Q: The target is a transcriptional repressor from Actinomycetes: MTTGHDATLTDQVRRAGMRATPGRVAALDFLRSHPHSTAAEVHAGIAARLPSLSMQSVHNVVNDLTEKGLLRRVDVPGAARYETQTGDNHHHIRCVFCHRIEDVECVTGEAPCLTPAAHASMPVLLSADVTFQAICAQCAELRESA

The starting antibody Fv, numbered sequentially along each chain, is: VH: QVQLQESGPGLVKPSETLSLTCTVSGFSVSDFALHWVRQAPGKGLEWLGVIGPGGDTAYNTPFTSRLTISVDTSKNQFSLKLSSVTAADTAVYYCARLDDDEDDHWGQGTLVTVSS VL: EIVLTQSPDFQSVTPKEKVTITCRASQSVYEDLHWYQQKPDQSPKLLIKHADELESGIPSRFSGSGSGTDFTLTINSLEAEDAATYYCQQQFTAKFTFGQGTKLEIK

Predicted starting complex, target first:
């Protein structure tokens, strides 16, 4: 069920100030290899290991992990998506037809990657979150042949 | 309000299949896992198994060859079948919703006696 | 399989005394250890979730502690209505397990 690999994730959850429940550890483990998954996809991915988890429990898990900084929520049309890669201010690119999401590096290499015009009322910028809308090569080929 | 109620025959003959139904209200069987737990007279609680909202199951090891837990979404019911019963399977059987984040809910339990 | 071993199996206690029940897990369940109370002819009742979280409606004389493999249920100032059988239960793995139970009786 849980392993030495899960013990490392267990320590990560505890260091973030949370109880290391099986659901939290399993969700982190799943999202490390399945970035940009929705809460429903996380639930489906761990249900065989933890049949007792409800969909509501998984929503609570990903929200709590995000609040504690162990996940980043990616806001795209539809259900929210989650990833474990946090803190580097990377961006996302999304195919508008097949909905595939990929990471895009921060061009400047540091947060915030984009700087708006100066704002006296909000002078401290922390990050810039960008989602590019695109057509992937596969979808572009399919549409040309139509 | 969440409620669970076990039903089924109170008497089962040895070697036959024990069959129970858990009828639930106040939630959908598609949203929560449901557990079966039993207690032989004068003995402790014994976890039998679970079926999750996606249909995945886990069974207590001694029961893996005899136990089937299933769900009927249209009737909002869970069921338990235990094959090849003996007198050792005489117990009170409970269905329960045991969720990590939500309140516990248990049925009243139903006594099943295995006797010739 | 995770085995939970409770101690003692049985205890006869005087009202107002402090009662301590222990549960040892065969491997770490971290904090995913829960305590149930069961009175005769009743369904089990959850007292404590996640080792130390007292459930709503449960008297504050009940408390839990522990992590990993060693857990304790404490009843400070036992009352007559606390005569029951107490079980620990782990929910850390897919297969839940219960301890063998501790029966408390009033002297």

A: Every structure and outcome here is a computed prediction, with nothing measured in a lab.

Q: The first mutant is VH E102->S, where the glutamate only grazes target Q56. What happens?

A: It ranks about the same, so the start remains the working design. Serine has no lasting contact, which suggests the graze matters little. Elsewhere, target R19 trades a salt bridge with VL D52 for a hydrogen bond with VL H50.

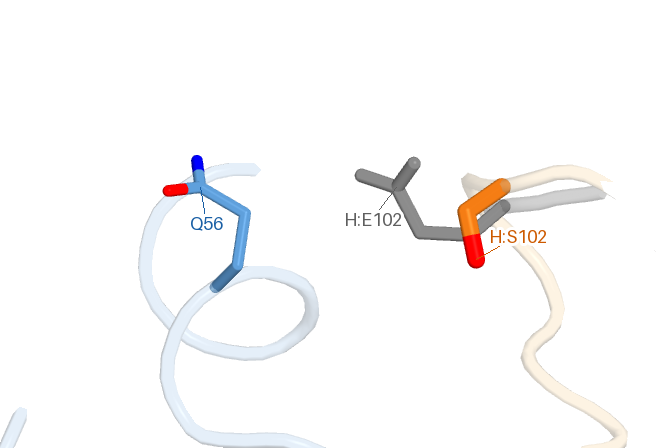
VH E102->S is shown near target Q56, with the old side chain gray, the new one orange and target residues blue. The close-ups each come from a single predicted structure, whose polar contacts are dashed; the text goes by what most predictions agree on, which may be fewer bonds.

Q: What about VH D100->E? The aspartate has no consistent target contact.

A: This mutant ranks higher and becomes the working design. Glutamate brushes target T21, L53 and S57. Its extra carbon may improve the fit, though such light contacts are a thin explanation.

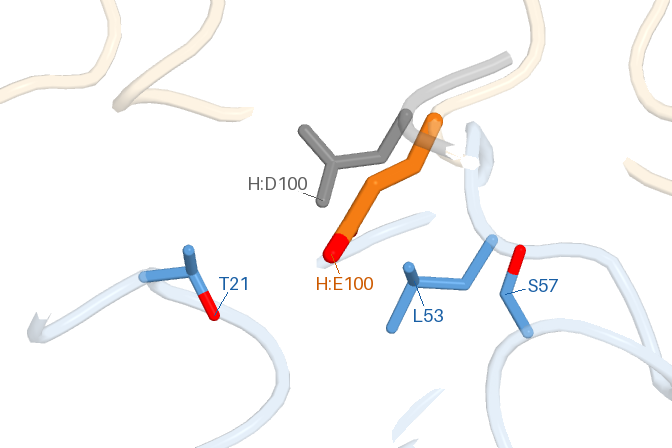
VH D100->E is shown with target T21, L53 and S57.

Q: VL F96 rests against target S52. How does VL F96->W fare?

A: It comes out behind in the prediction, so phenylalanine stays. Tryptophan still meets target S52, while VH P53 replaces VH F32 against target S54. The larger ring may be nudging the interface out of position.

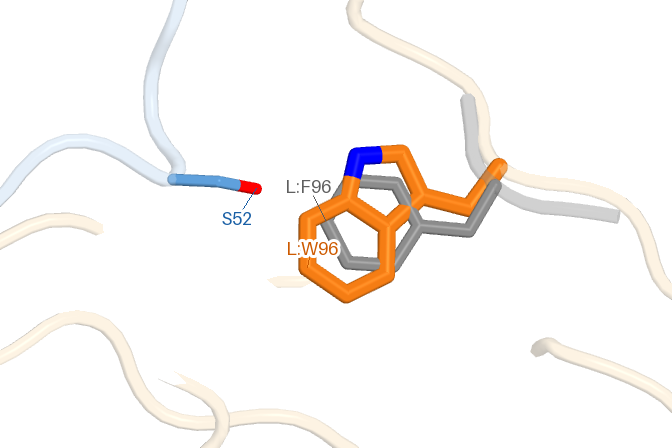
VL F96->W is shown with target S52.

Q: And VH P53->K, where the proline lightly touches target H43, P51, L53 and S54?

A: That ranks far lower and is dropped. The prediction cannot place the antibody reliably, leaving no contacts to interpret. Proline's compact, rigid ring may help shape this CDR-H2 loop.

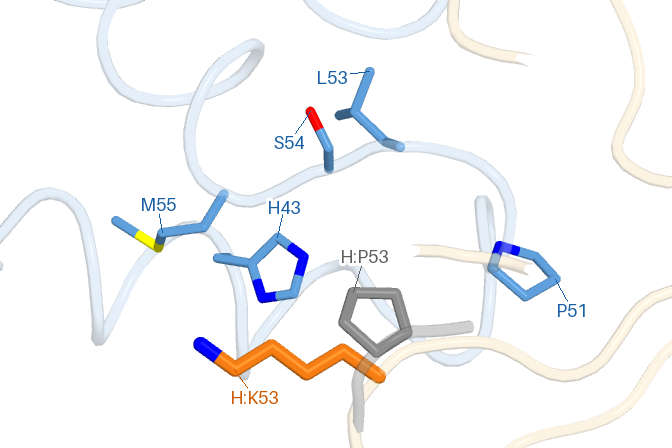
VH P53->K is shown with target H43, P51, L53 and S54.

Q: VL D32 lies against target P22. What does VL D32->G do?

A: The ranking hardly moves, and aspartate stays. Glycine gives up the contact, which therefore seems dispensable.

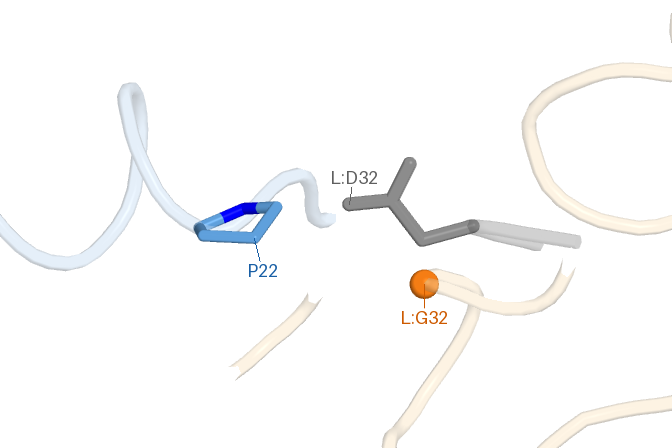
VL D32->G is shown with target P22.

Q: VL F92, in CDR-L3, also leans on target P22. What about VL F92->W?

A: It comes out ahead and joins the working design. Tryptophan covers target M1, A20, T21 and P22 and hydrogen-bonds to target T2. Its broader ring probably suits this patch by burying more surface.

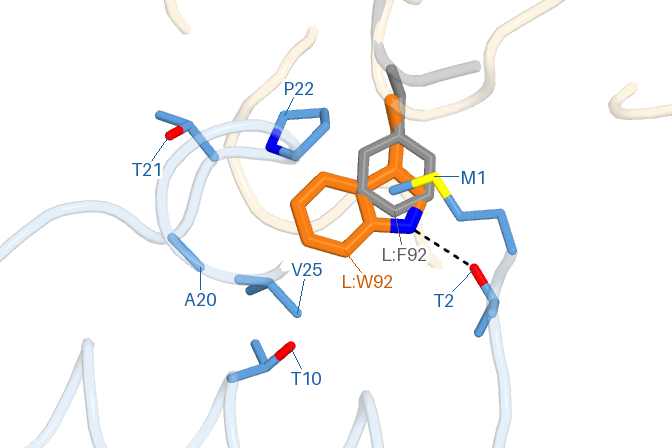
VL F92->W is shown with target M1, T2, A20, T21 and P22.

Q: Take VH P53->W, VL T93->Y and VL F96->L together. The proline skims target H43, P51, L53 and S54, the threonine has no stable contact, and the phenylalanine meets target S52.

A: The combination ranks far worse, and none is kept. VH W53 meets target H43 and VL Y93 meets target M1, but VL L96 loses target S52. Despite some gains elsewhere, VH D56 leaves target A48 and P51, and VH D101 loses its hydrogen bond to target S57. The interface seems to shift, though no single swap can be blamed.

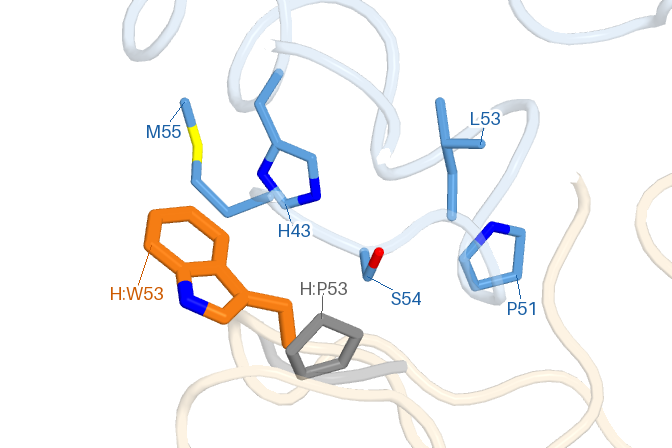
VH P53->W is shown with target H43, P51, L53 and S54.

Q: VL D32 now only brushes target P22. How about VL D32->F?

A: It ranks lower and is set aside. The ring packs against target T21 and P22, and VH E100 settles against target L53, so the contacts don't explain the drop. Since glycine is tolerated here, crowding is one possibility.

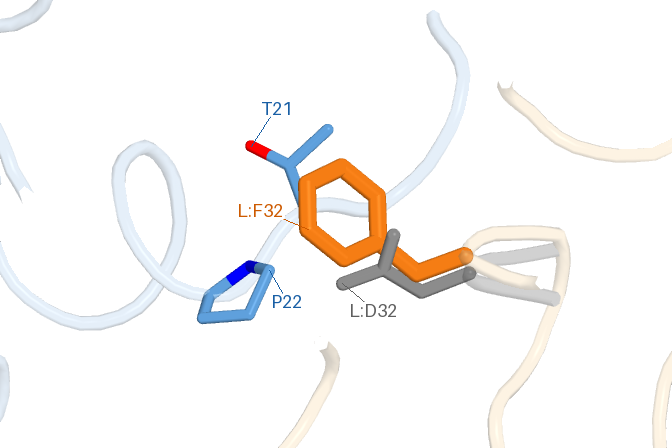
VL D32->F is shown with target T21 and P22.

Q: What comes of VH L34->G, where the leucine has no regular contact with the target?

A: The two rank about level, so the working design is unchanged. Glycine makes no contact either, although VL H50 gains a hydrogen bond to target R19. This CDR-H1 position seems to contribute little directly.

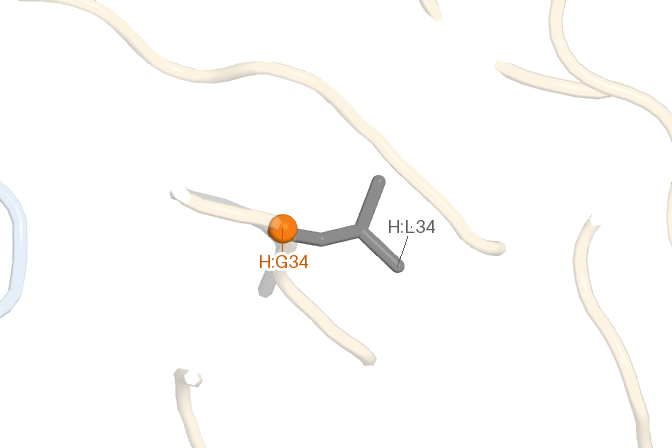
VH L34->G is shown, with no target residue near enough to draw.

Q: VH E100 now sits against target T21. What about VH E100->L?

A: The prediction is roughly a tie, and glutamate stays. Leucine holds no contact, and VH D101 loses a hydrogen bond to target N60. Apparently this design doesn't depend on a negative charge at VH position 100.

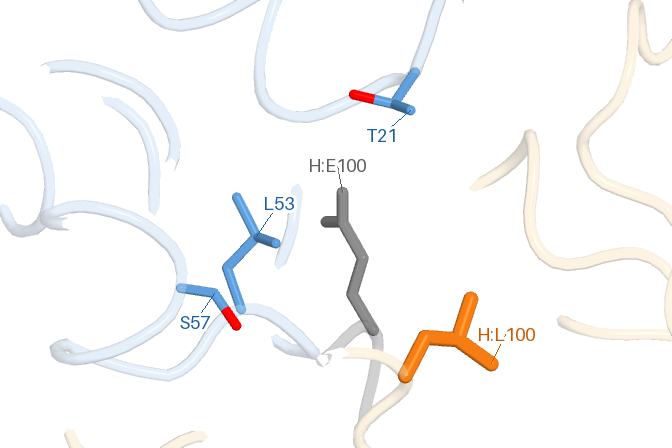
VH E100->L is shown with target T21, L53 and S57.

Q: Take VH L34->W, VH G54->L and VL Q91->R together. Of the old residues, only the glutamine reaches the target, grazing P22.

A: This mutant ranks better, and all three swaps enter the working design. VH L54 lies against target H43, A44 and A47, while VH W34 makes no contact and VL R91 merely grazes target P22. VH P53 also settles onto target L53, and VL H50 eases off target R19. Leucine covering a largely nonpolar helix face is a plausible reason, but no mutant tests it alone.

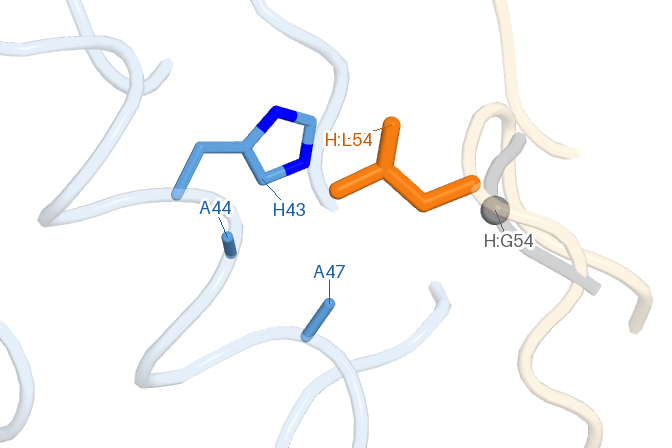
VH G54->L is shown with target H43, A44 and A47.

Q: How do VH E100->M, VL E53->D and VL A94->L fare together? VH E100 skims target T21, L53 and S57, VL E53 forms a salt bridge with target R19, and VL A94 brushes target R49 and P51.

A: They come out behind and are dropped. VL L94 presses on target P51, but VH D56 loses that contact, the methionine finds no partner, and VL D53 scarcely reaches target R19. Losing the salt bridge with the shorter acid may be the cost, though the swaps can't be separated.

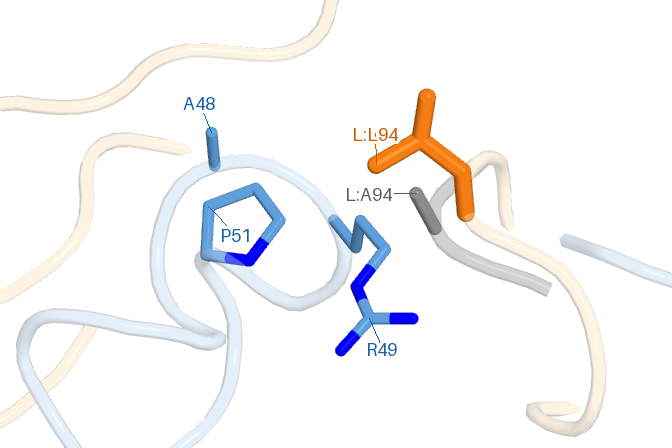
VL A94->L is shown with target A48, R49 and P51.

Q: VH G52 just reaches target P51. What does VH G52->A do?

A: Alanine ranks worse, so glycine stays. The methyl group meets target P51 and new hydrogen bonds form elsewhere, but VH P53 loses its packing against target L53, as do VH L54 and D56 against target A47. Even a small side chain may displace this loop.

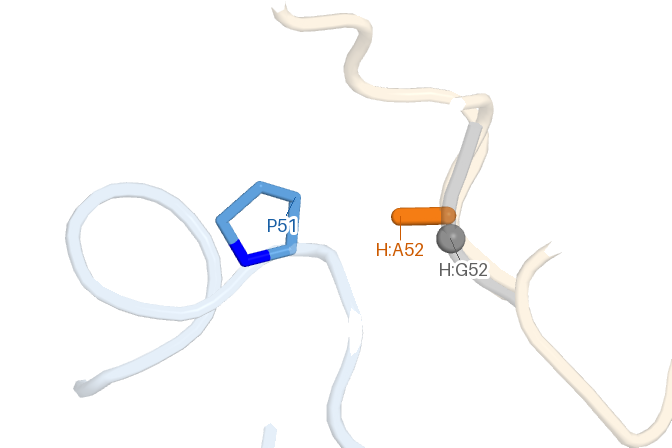
VH G52->A is shown with target P51.

Q: What about VL Y30->D, R91->E and W92->Y together? The tyrosine rests on target T10 and A20, the arginine grazes target P22, and the tryptophan covers target A20, T21 and P22.

A: This mutant falls far behind and is discarded. No dependable arrangement of the complex emerges. Removing one aromatic ring, shrinking another and adding two acids may undo the packing around target A20, but each swap's share is unknown.

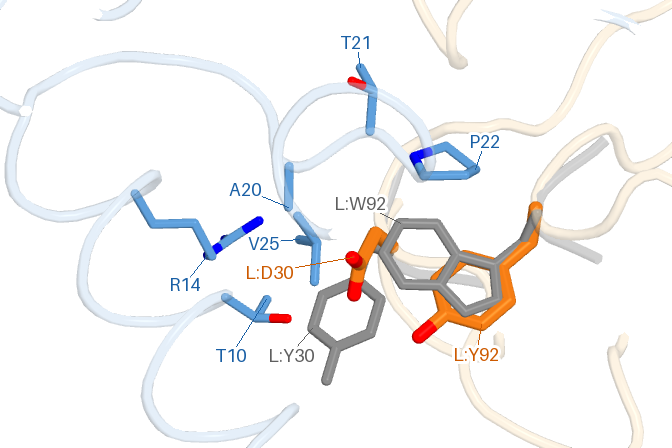
VL W92->Y and Y30->D are overlaid on the earlier design's pose, with target T10, R14, A20, T21 and P22.

Q: VL E31 forms a salt bridge with target R14. How does VL E31->D compare?

A: It ranks much the same, and glutamate is retained. Aspartate pairs with target R19 instead, which VL H50 also packs against. One salt bridge seems to stand in for the other.

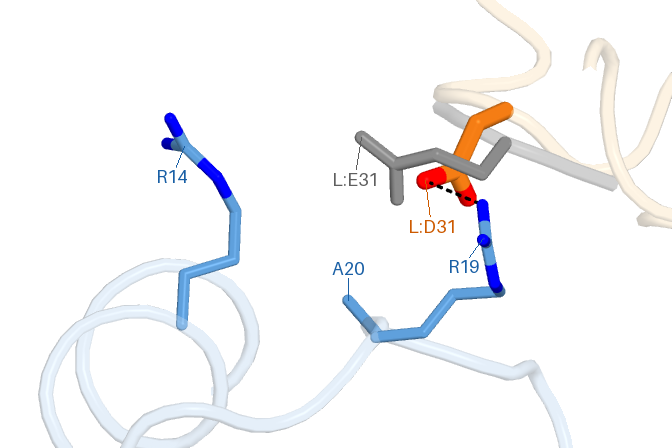
VL E31->D is shown with target R14, R19 and A20.

Q: And VH A33->V, VH G52->S and VL H50->Y? The alanine sits on target S52, the glycine skims target P51, and the histidine brushes target R19.

A: Together they rank lower, so none is kept. Valine meets target S52 and S54, serine meets target P51, and tyrosine meets target R19 and T21. However, VH F32, P53 and L54 lose their packing against target S54, L53 and A47, respectively. The resemblance to VH G52->A suggests that replacing the glycine contributes, without proving it.

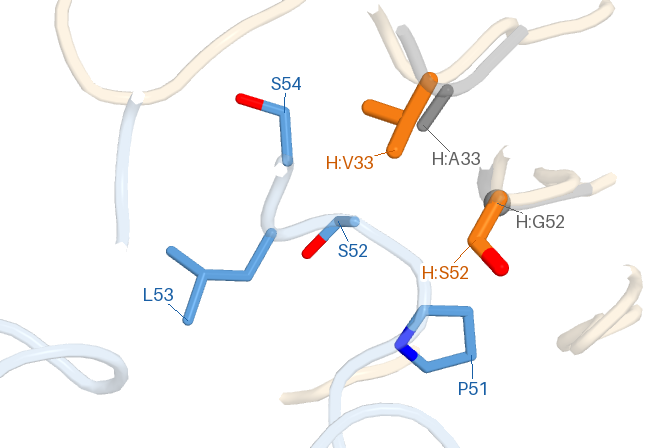
VH A33->V and G52->S are shown with target P51, S52, L53 and S54.

Q: Which design ranks highest overall?

A: The one carrying VH L34->W, G54->L and D100->E with VL Q91->R and F92->W. It ranks far higher than the start, and its interface is predicted with confidence.

Its sequence is: VH: QVQLQESGPGLVKPSETLSLTCTVSGFSVSDFAWHWVRQAPGKGLEWLGVIGPLGDTAYNTPFTSRLTISVDTSKNQFSLKLSSVTAADTAVYYCARLDEDEDDHWGQGTLVTVSS VL: EIVLTQSPDFQSVTPKEKVTITCRASQSVYEDLHWYQQKPDQSPKLLIKHADELESGIPSRFSGSGSGTDFTLTINSLEAEDAATYYCQQRWTAKFTFGQGTKLEIK

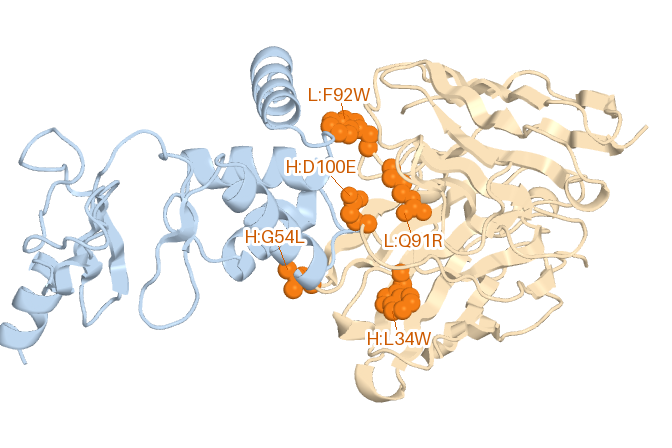
The whole final complex is shown with the target pale blue, the binder pale orange and side chains that differ from the start as orange spheres.

Q: What does this target want from a binder?

A: The predictions favor a broad aromatic at VL 92 over target A20, T21 and P22, alongside VL Y30 on target T10 and A20. Acids at VL 31, 52 and 53 pair with target R14 and R19, and either acid serves at VL 31.

In VH, the favored design has glycine at 52 and proline at 53 beside the target's P51 to S54 loop. Leucine at VH 54, tested only in combination, joins VH D56 on the neighboring target helix. VH F32, A33 and V50 and VL F96 enclose that target loop, while VH D101 hydrogen-bonds to target S57 and N60. At VH 100, glutamate outranks aspartate, though leucine does about as well as glutamate.

The predictions disfavor a side chain at VH 52, replacing VH P53, and extra bulk at VL 32 or 96. Mutants that shorten VL E53 or replace VL Y30 and W92 also rank lower, though they carry other swaps too. Added contacts alone are a poor guide, since several mutants gain them and still come out behind.